Interviewer: The target is a DUF3303 domain-containing protein from Alphaproteobacteria: MNVFFHGTISAGFEVLKTRIEDHMAGEMGKWVSEYRLADLGDGEVMCAMNVTDMESFGSLISSPEEAQWDIDNGAKYKSYMMEEMQDG

The starting nanobody, numbered sequentially along its chain, is: QVQLQESGGGLVQPGGSLRLSCAASGTSISNDNLGWYRQAPGKERELVASIFVLDFTNYAESVEGRFTISRDNVKNTLYLQMNSLKPEDTAMYYCRDQSDGSWGQGTQVTVSS

Backbone model:
């Protein structure tokens, strides 16, 4: 996993889950090999993704369409890059 | 919640340049998804440029090649460099922190001879 999102979604966890599933069935599935989504309650969520094409993924998530979807559903999240720790 | 303050708007002739600034306070914007929007009279607000993790950027087709979004994490400030301005760029320009849901109050850009 190399990308992490943490935030809230006013429309609720199930709305986010469906959106991610739809994206994975479409173009995102070409650029993300796996993900884990966690419901923390009260609209708080976390998502980890293994992004294999960062440019295509970045273009999708910064697109006007995704920006509008986030506004419409009250999605607010911070984004982080992750690097796997090496075990000796 | 982040506080956003735009500046740098004004009246400029076609072909001119302006640099908009959006000073953020309250929290760091370094991990935030950020954007510039504009709204012309009688039109809906539209995304002009966005900047995301690792400084991935996206631009509206109408401004690509003319506008450049950037950020300075030390100054906690988002920028929009606008070159080759056209009358069609006349609008109120807003910065948005998508990660926080905050909007600035806007800065007017007017392109007229």
């Amino acid at each position: 996993m190399n990308v992490f999102f943490h935030g809230t979604i006013s429309a609720g966890f199930e709305v986010l889950k469906t959106r991610i599933e739809d994206h994975m069935a479409g173009e995102m599935g070409k650029w993300v090999s796996e993900y884990r989504l966690a419901d923390l309650g009260d609209g708080e969520v976390m998502c980890a993704m293994n992004v294999t094409d960062m440019e295509s993924f970045g273009s999708l998530i910064s697109s006007p369409e995704e920006a509008q979807w986030d506004i419409d559903n009250g999605a607010k999240y911070k984004s982080y890059m992750m690097e796997e720790m090496q075990d000796g | 919640q982040v506080q956003l303050q735009e500046s740098g708007g004004g009246l400029v002739q076609p072909g001119g340049s302006l640099r908009l600034s959006c000073a953020a306070s309250g929290t760091s914007i370094s991990n935030d998804n950020l954007g510039w929007y504009r709204q012309a009279p009688g039109k809906e607000r539209e995304l002009v440029a966005s900047i995301f993790v690792l400084d991935f950027t996206n631009y509206a087709e109408s401004v690509e090649g003319r506008f450049t979004i950037s950020r300075d994490n030390v100054k906690n400030t988002l920028y929009l460099q606008m070159n080759s301005l056209k009358p069609e760029d006349t609008a109120m320009y807003y910065c948005r922190d998508q990660s926080d849901g905050s909007w600035g109050q806007g800065t007017q850009v007017t392109v007229s001879s």

Designer: All structures and effects on binding here are computed, not measured.

Interviewer: What happens with F to L at position 52, in CDR2, together with D to G at position 100, in CDR3?

Designer: The pair is predicted to impair binding. The binder's F52 lies against target F5, I61, S62 and Y77, while its D100 only grazes target K76. Leucine may fill that space less well than a ring, but the new complex cannot be modelled reliably, and neither substitution can be blamed alone. The starting sequence remains the working design.

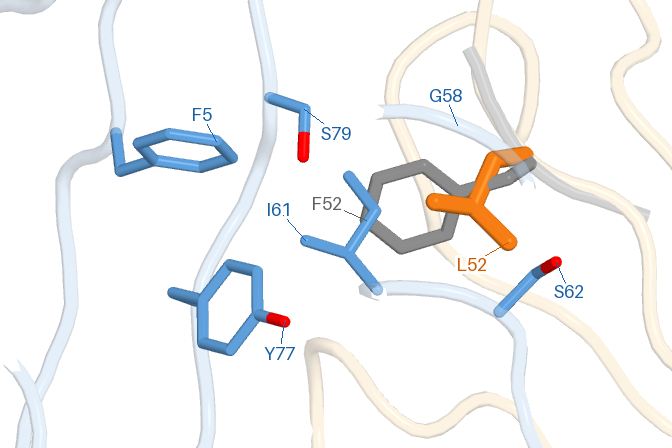
The F52L substitution near target F5, I61, S62 and Y77, with the old side chain gray, the new one orange and target residues blue. These views use one predicted model apiece and draw its polar contacts as dashes; the description keeps to bonds found in a majority of the models.

Interviewer: What about S to G at position 99, in CDR3?

Designer: Predicted binding is essentially unchanged, so serine stays. Its hydrogen bond to the backbone of target Y77 disappears, and glycine only brushes K76 and Y77. That bond seems dispensable, or is offset by gains such as a backbone hydrogen bond between binder S28 and target K78.

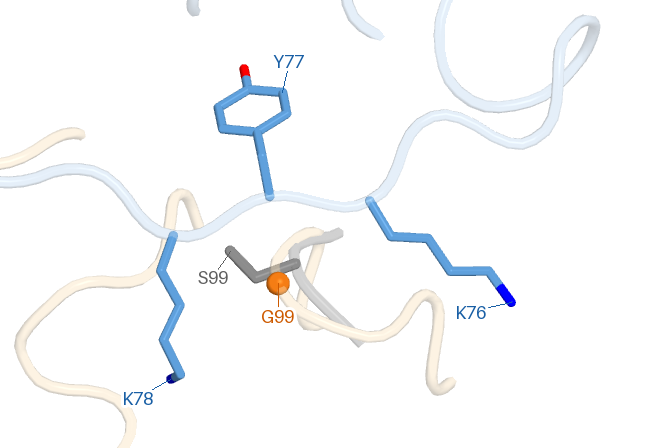
The S99G substitution beside target K76, Y77 and K78.

Interviewer: And S to N at position 99?

Designer: This is predicted to impair binding severely and is discarded. No dependable model shows what replaces serine's bond to target Y77. Since glycine is tolerated, I suspect that asparagine is too bulky this close to the target strand.

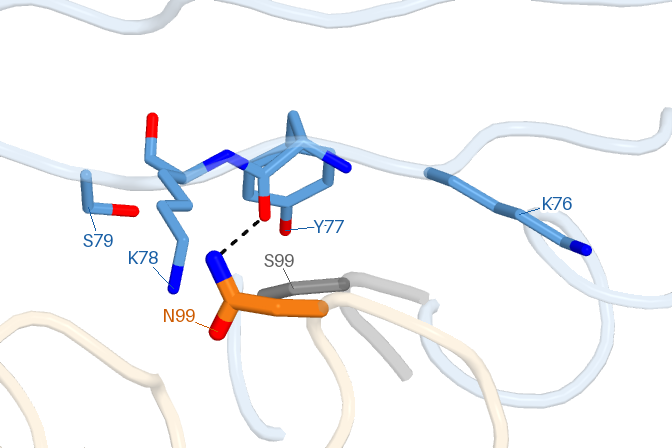
The S99N substitution near target K76, Y77, K78 and S79.

Interviewer: How does N to D at position 31, in CDR1, fare?

Designer: It is predicted to impair binding, so N31 stays. Asparagine rests on target Y80 and makes two hydrogen bonds with the backbone of S79, one through its own backbone. Aspartate lacks the side-chain amide that can donate a hydrogen bond, which may explain the loss, though its placement is uncertain.

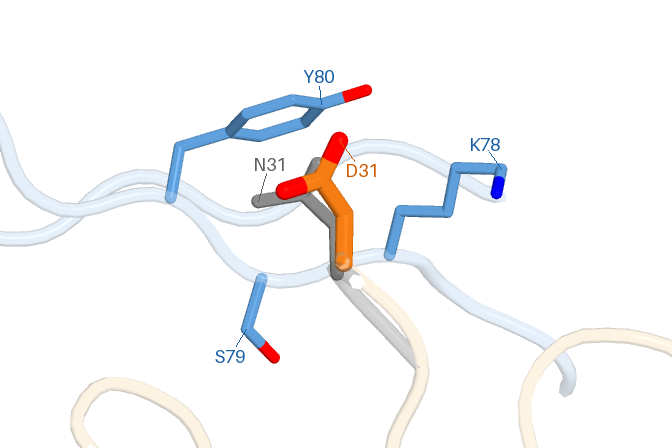
The N31D substitution beside target K78, S79 and Y80.

Interviewer: What does N to K at position 33, also in CDR1, do?

Designer: It leaves predicted binding about level and is not kept. Asparagine hydrogen-bonds to target S79, whereas the longer lysine reaches a helix, bonding to the backbone of I61 and forming a salt bridge with D70. The new contacts apparently just make up for the old one.

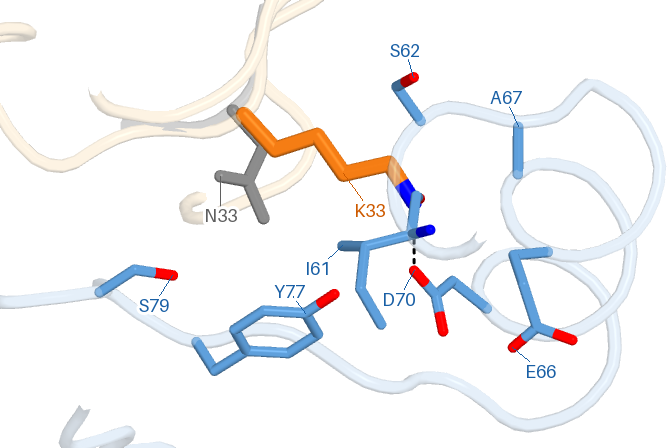
The N33K substitution among target I61, D70 and S79.

Interviewer: What about G to F at position 101, in CDR3?

Designer: The substitution is predicted to impair binding greatly, and we keep glycine, which only skims target K76. Phenylalanine yields no trustworthy arrangement of the two proteins. The loop may need glycine's flexibility or lack room for a ring, but the contacts do not settle that.

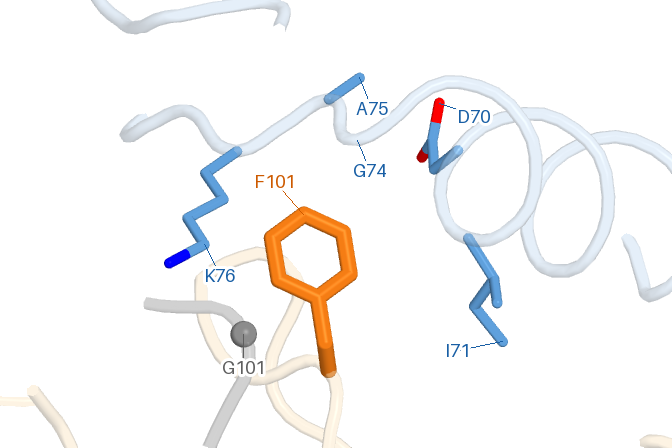
The G101F substitution near target G74, A75 and K76.

Interviewer: Suppose we combine V to L at position 53 with N to G at position 58, both in CDR2.

Designer: Together they are predicted to improve binding greatly, and this becomes the working design. Valine touches target S79 and M81; leucine also reaches V3 and Y80, plausibly covering more nonpolar surface on these strands. At binder position 58, glycine gives up most of asparagine's contact with target S62, while neighbouring T57 gains a backbone hydrogen bond to it. Removing the side chain may let the binder settle closer, but the credit belongs to the pair.

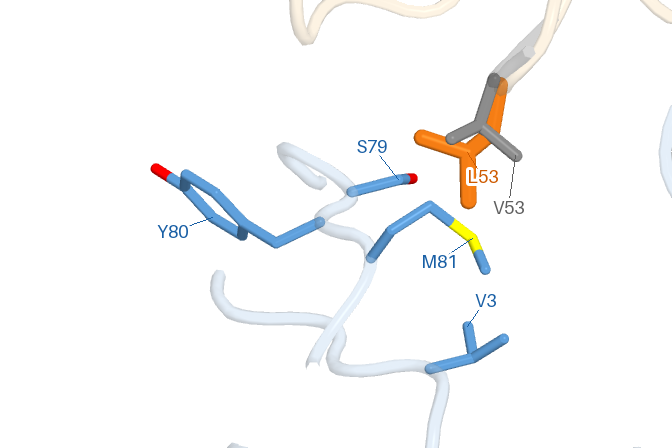
The V53L substitution against target V3, S79, Y80 and M81.

Interviewer: What if we then change G to R at position 58?

Designer: That is predicted to impair binding sharply, so the glycine remains. It sits just within reach of target S62, and a long, charged arginine might crowd the helix there. Without a credible model of this complex, that is only an inference.

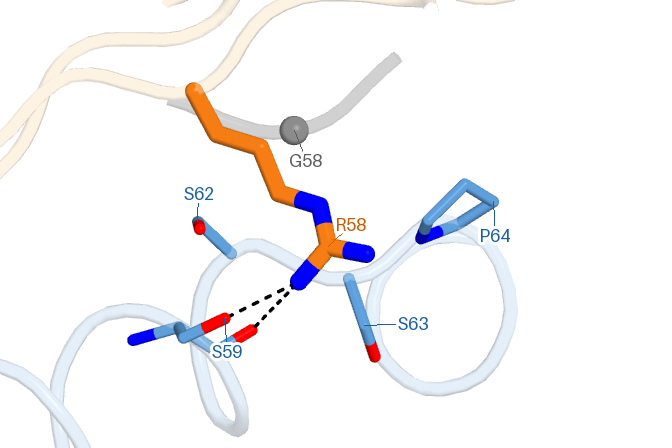
The G58R substitution near target S59, S62, S63 and P64.

Interviewer: How about F to G at position 56, in CDR2, with G to W at position 101?

Designer: This design is predicted to impair binding heavily and is set aside. Binder F56 covers target M54, E55 and G58, a patch glycine hardly reaches. Tryptophan does meet target G74 and K76, but the binder shifts, and its N31 loses a hydrogen bond to target S79 and its contact with Y80. Either substitution could be responsible, though phenylalanine alone at 101 already argues against a ring there.

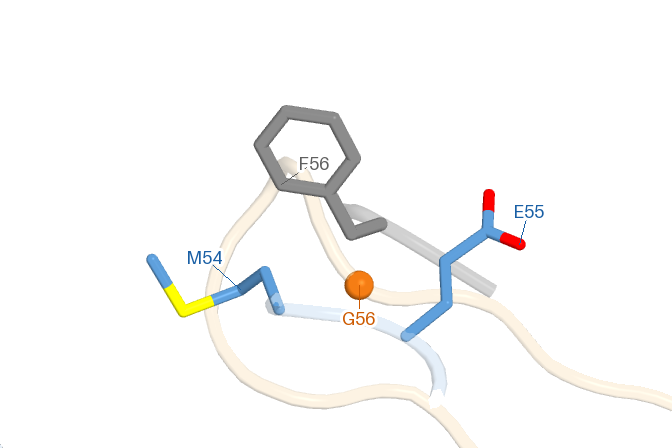
The F56G substitution beside target M54 and E55, with the old binder laid onto the new pose.

Interviewer: What comes of T to A at position 57, in CDR2?

Designer: Alanine is predicted to improve binding and joins the working design. Both residues hydrogen-bond to target S62 through their backbone, so threonine's side chain is not needed for that bond. The contacts do not explain the gain; some are even lost, including binder L47 against target P64 and binder S50's bond to target S62.

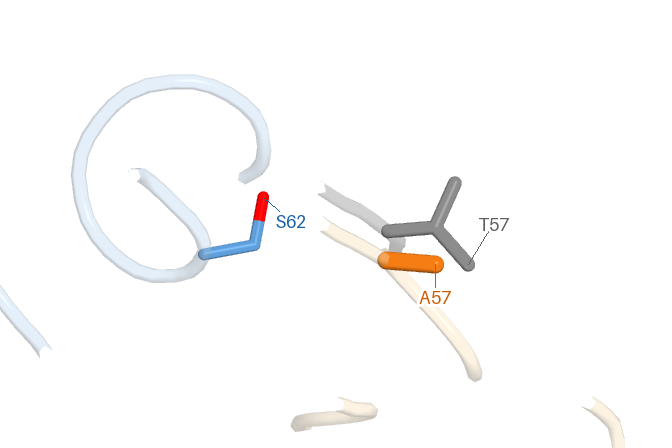
The T57A substitution next to target S62.

Interviewer: And L to N at position 53?

Designer: Asparagine is predicted to impair binding badly, so leucine stays. The new residue hydrogen-bonds to both the backbone and side chain of target S79, but leucine's packing against V3, S79, Y80 and M81 is gone. Binder N31 also loses one bond to S79. This site appears to value a hydrophobic side chain over extra polar contacts.

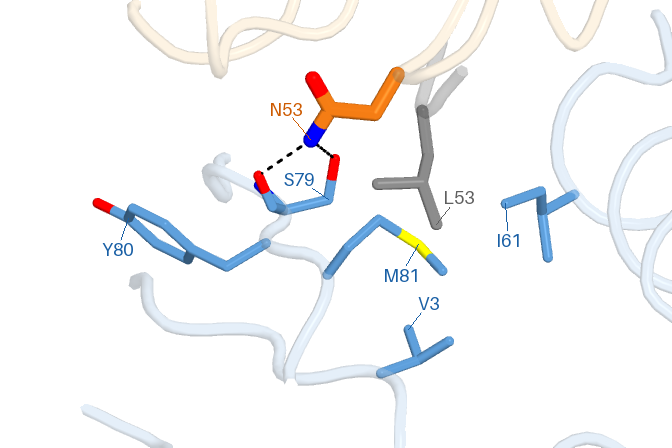
The L53N substitution among target V3, S79, Y80 and M81.

Interviewer: What happens with N to P at position 33?

Designer: Little changes in predicted binding, and it is not adopted. In the working design, asparagine now leans on target Y77, and proline does likewise. Binder L47 gains contact with target P64 and A67, while L53 loses S79 and Y80. Position 33 evidently does not need a polar side chain.

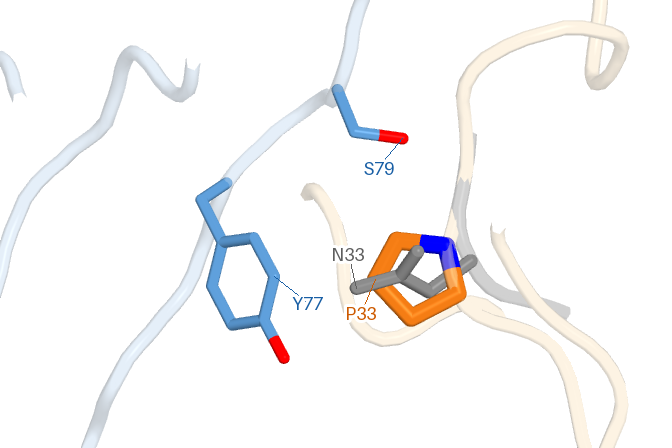
The N33P substitution beside target Y77 and S79.

Interviewer: How does S to P at position 99 turn out?

Designer: Proline is predicted to impair binding strongly and is dropped. It presses against target Y77 and K78 but loses serine's hydrogen bond, and binder N31 loses its hold on target S79 and Y80. Glycine also lacks serine's bond at no evident cost, so the likelier cause is proline's bulk or rigidity disturbing the fit along the strand.

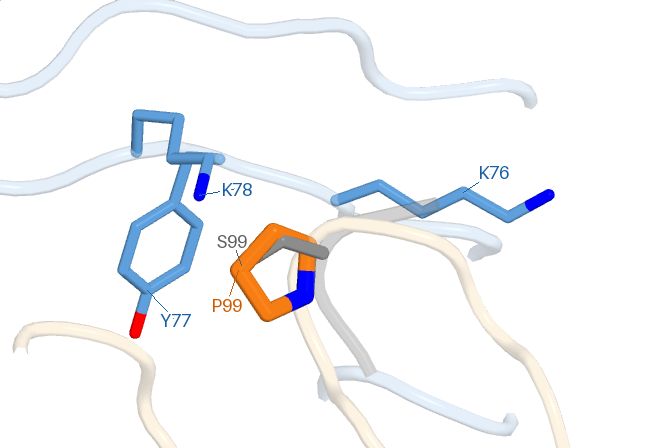
The S99P substitution against target K76, Y77 and K78.

Interviewer: What about D to E at position 100?

Designer: This one is predicted to improve binding, so the working design takes it. Aspartate scarcely contacts target K76, whereas glutamate forms a salt bridge with K78. One extra methylene probably brings the same charge within range. Binder S50 also regains its bond to target S62, and binder G58 adds a backbone-to-backbone bond there.

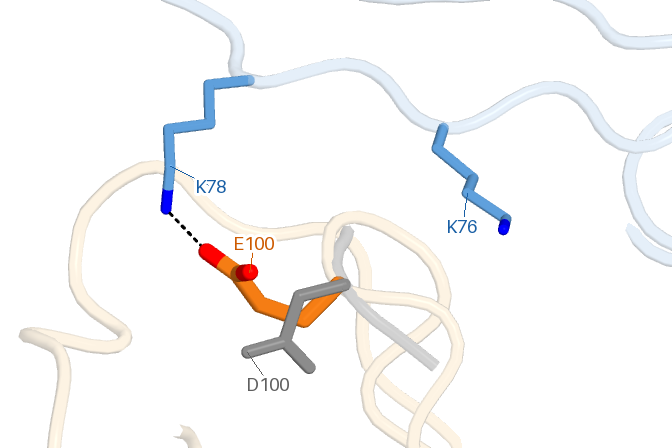
The D100E substitution near target K76 and K78.

Interviewer: What does F to Y at position 56 do?

Designer: Predicted binding holds roughly steady, and phenylalanine stays. Both rings lie on target M54, E55 and G58, with small gains and losses elsewhere. The ring seems to do the work, and the added hydroxyl brings no evident benefit.

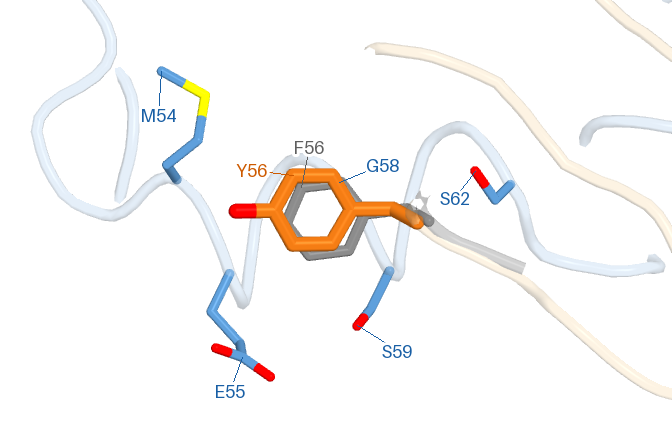
The F56Y substitution over target M54, E55 and G58.

Interviewer: And N to R at position 33, with Q to N at position 98, in CDR3?

Designer: The combination makes no real difference to predicted binding and is not carried forward. Asparagine 33 by now only grazes the target; arginine bonds to the backbone of target I61, touches A67 and forms a salt bridge with D70. The shorter residue at 98 keeps glutamine's bond to the backbone of target A75 but loses its contacts with D70 and I71. Gains and losses may cancel, though the two effects cannot be separated.

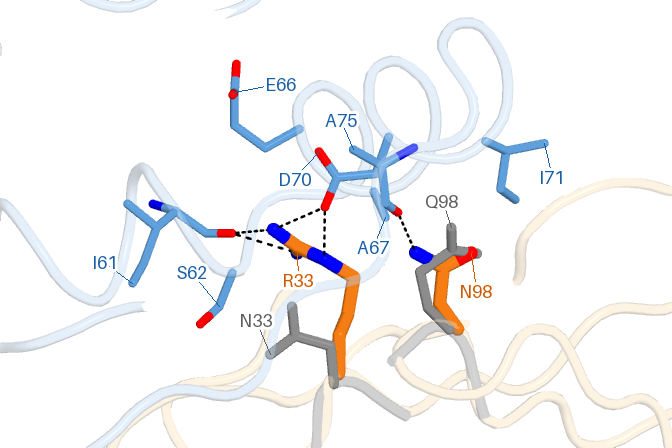
The N33R and Q98N substitutions near target I61, A67, D70, I71 and A75.

Interviewer: Which design comes out best overall?

Designer: The working design with V to L at 53, T to A at 57, N to G at 58 and D to E at 100. It is predicted to improve binding greatly over the start, and its interface is modelled with confidence. Its sequence is: QVQLQESGGGLVQPGGSLRLSCAASGTSISNDNLGWYRQAPGKERELVASIFLLDFAGYAESVEGRFTISRDNVKNTLYLQMNSLKPEDTAMYYCRDQSEGSWGQGTQVTVSS

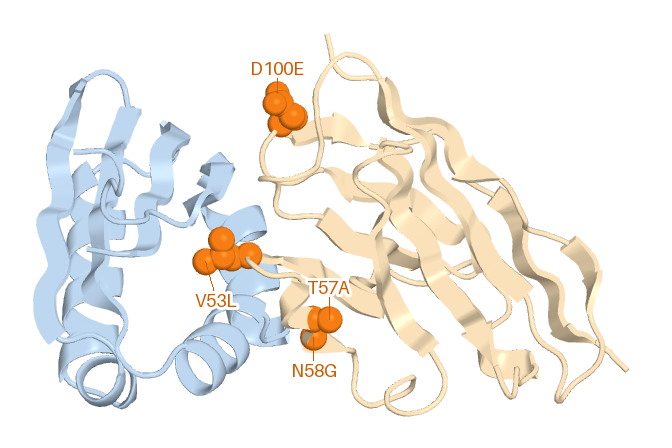
The whole final complex, with the target pale blue, the binder pale orange and side chains that differ from the start as orange spheres.

Interviewer: So what does this target want from a binder?

Designer: The predictions favor a hydrophobic CDR2: leucine at 53 against target V3, Y80 and M81, L54 against target M54 and M81, and an aromatic ring at 56 over the helix. Binder F52 also meets the helical surface at target I61, S62 and A67, though it is never varied alone. At 57 and 58, they favor alanine and glycine, whose backbones bond to target S62.

Along the target strand, they favor asparagine at 31 bonding to S79, serine or glycine at 99, and glutamate at 100, which joins binder D32 in pairing with K78. Binder Q98 links to target D70 and A75, while position 33 accepts quite different side chains.

They disfavor aspartate at 31, asparagine at 53, arginine at 58, asparagine or proline at 99, and large rings at 101. A new hydrogen bond or salt bridge offers no sure gain in predicted binding, especially when it costs existing packing.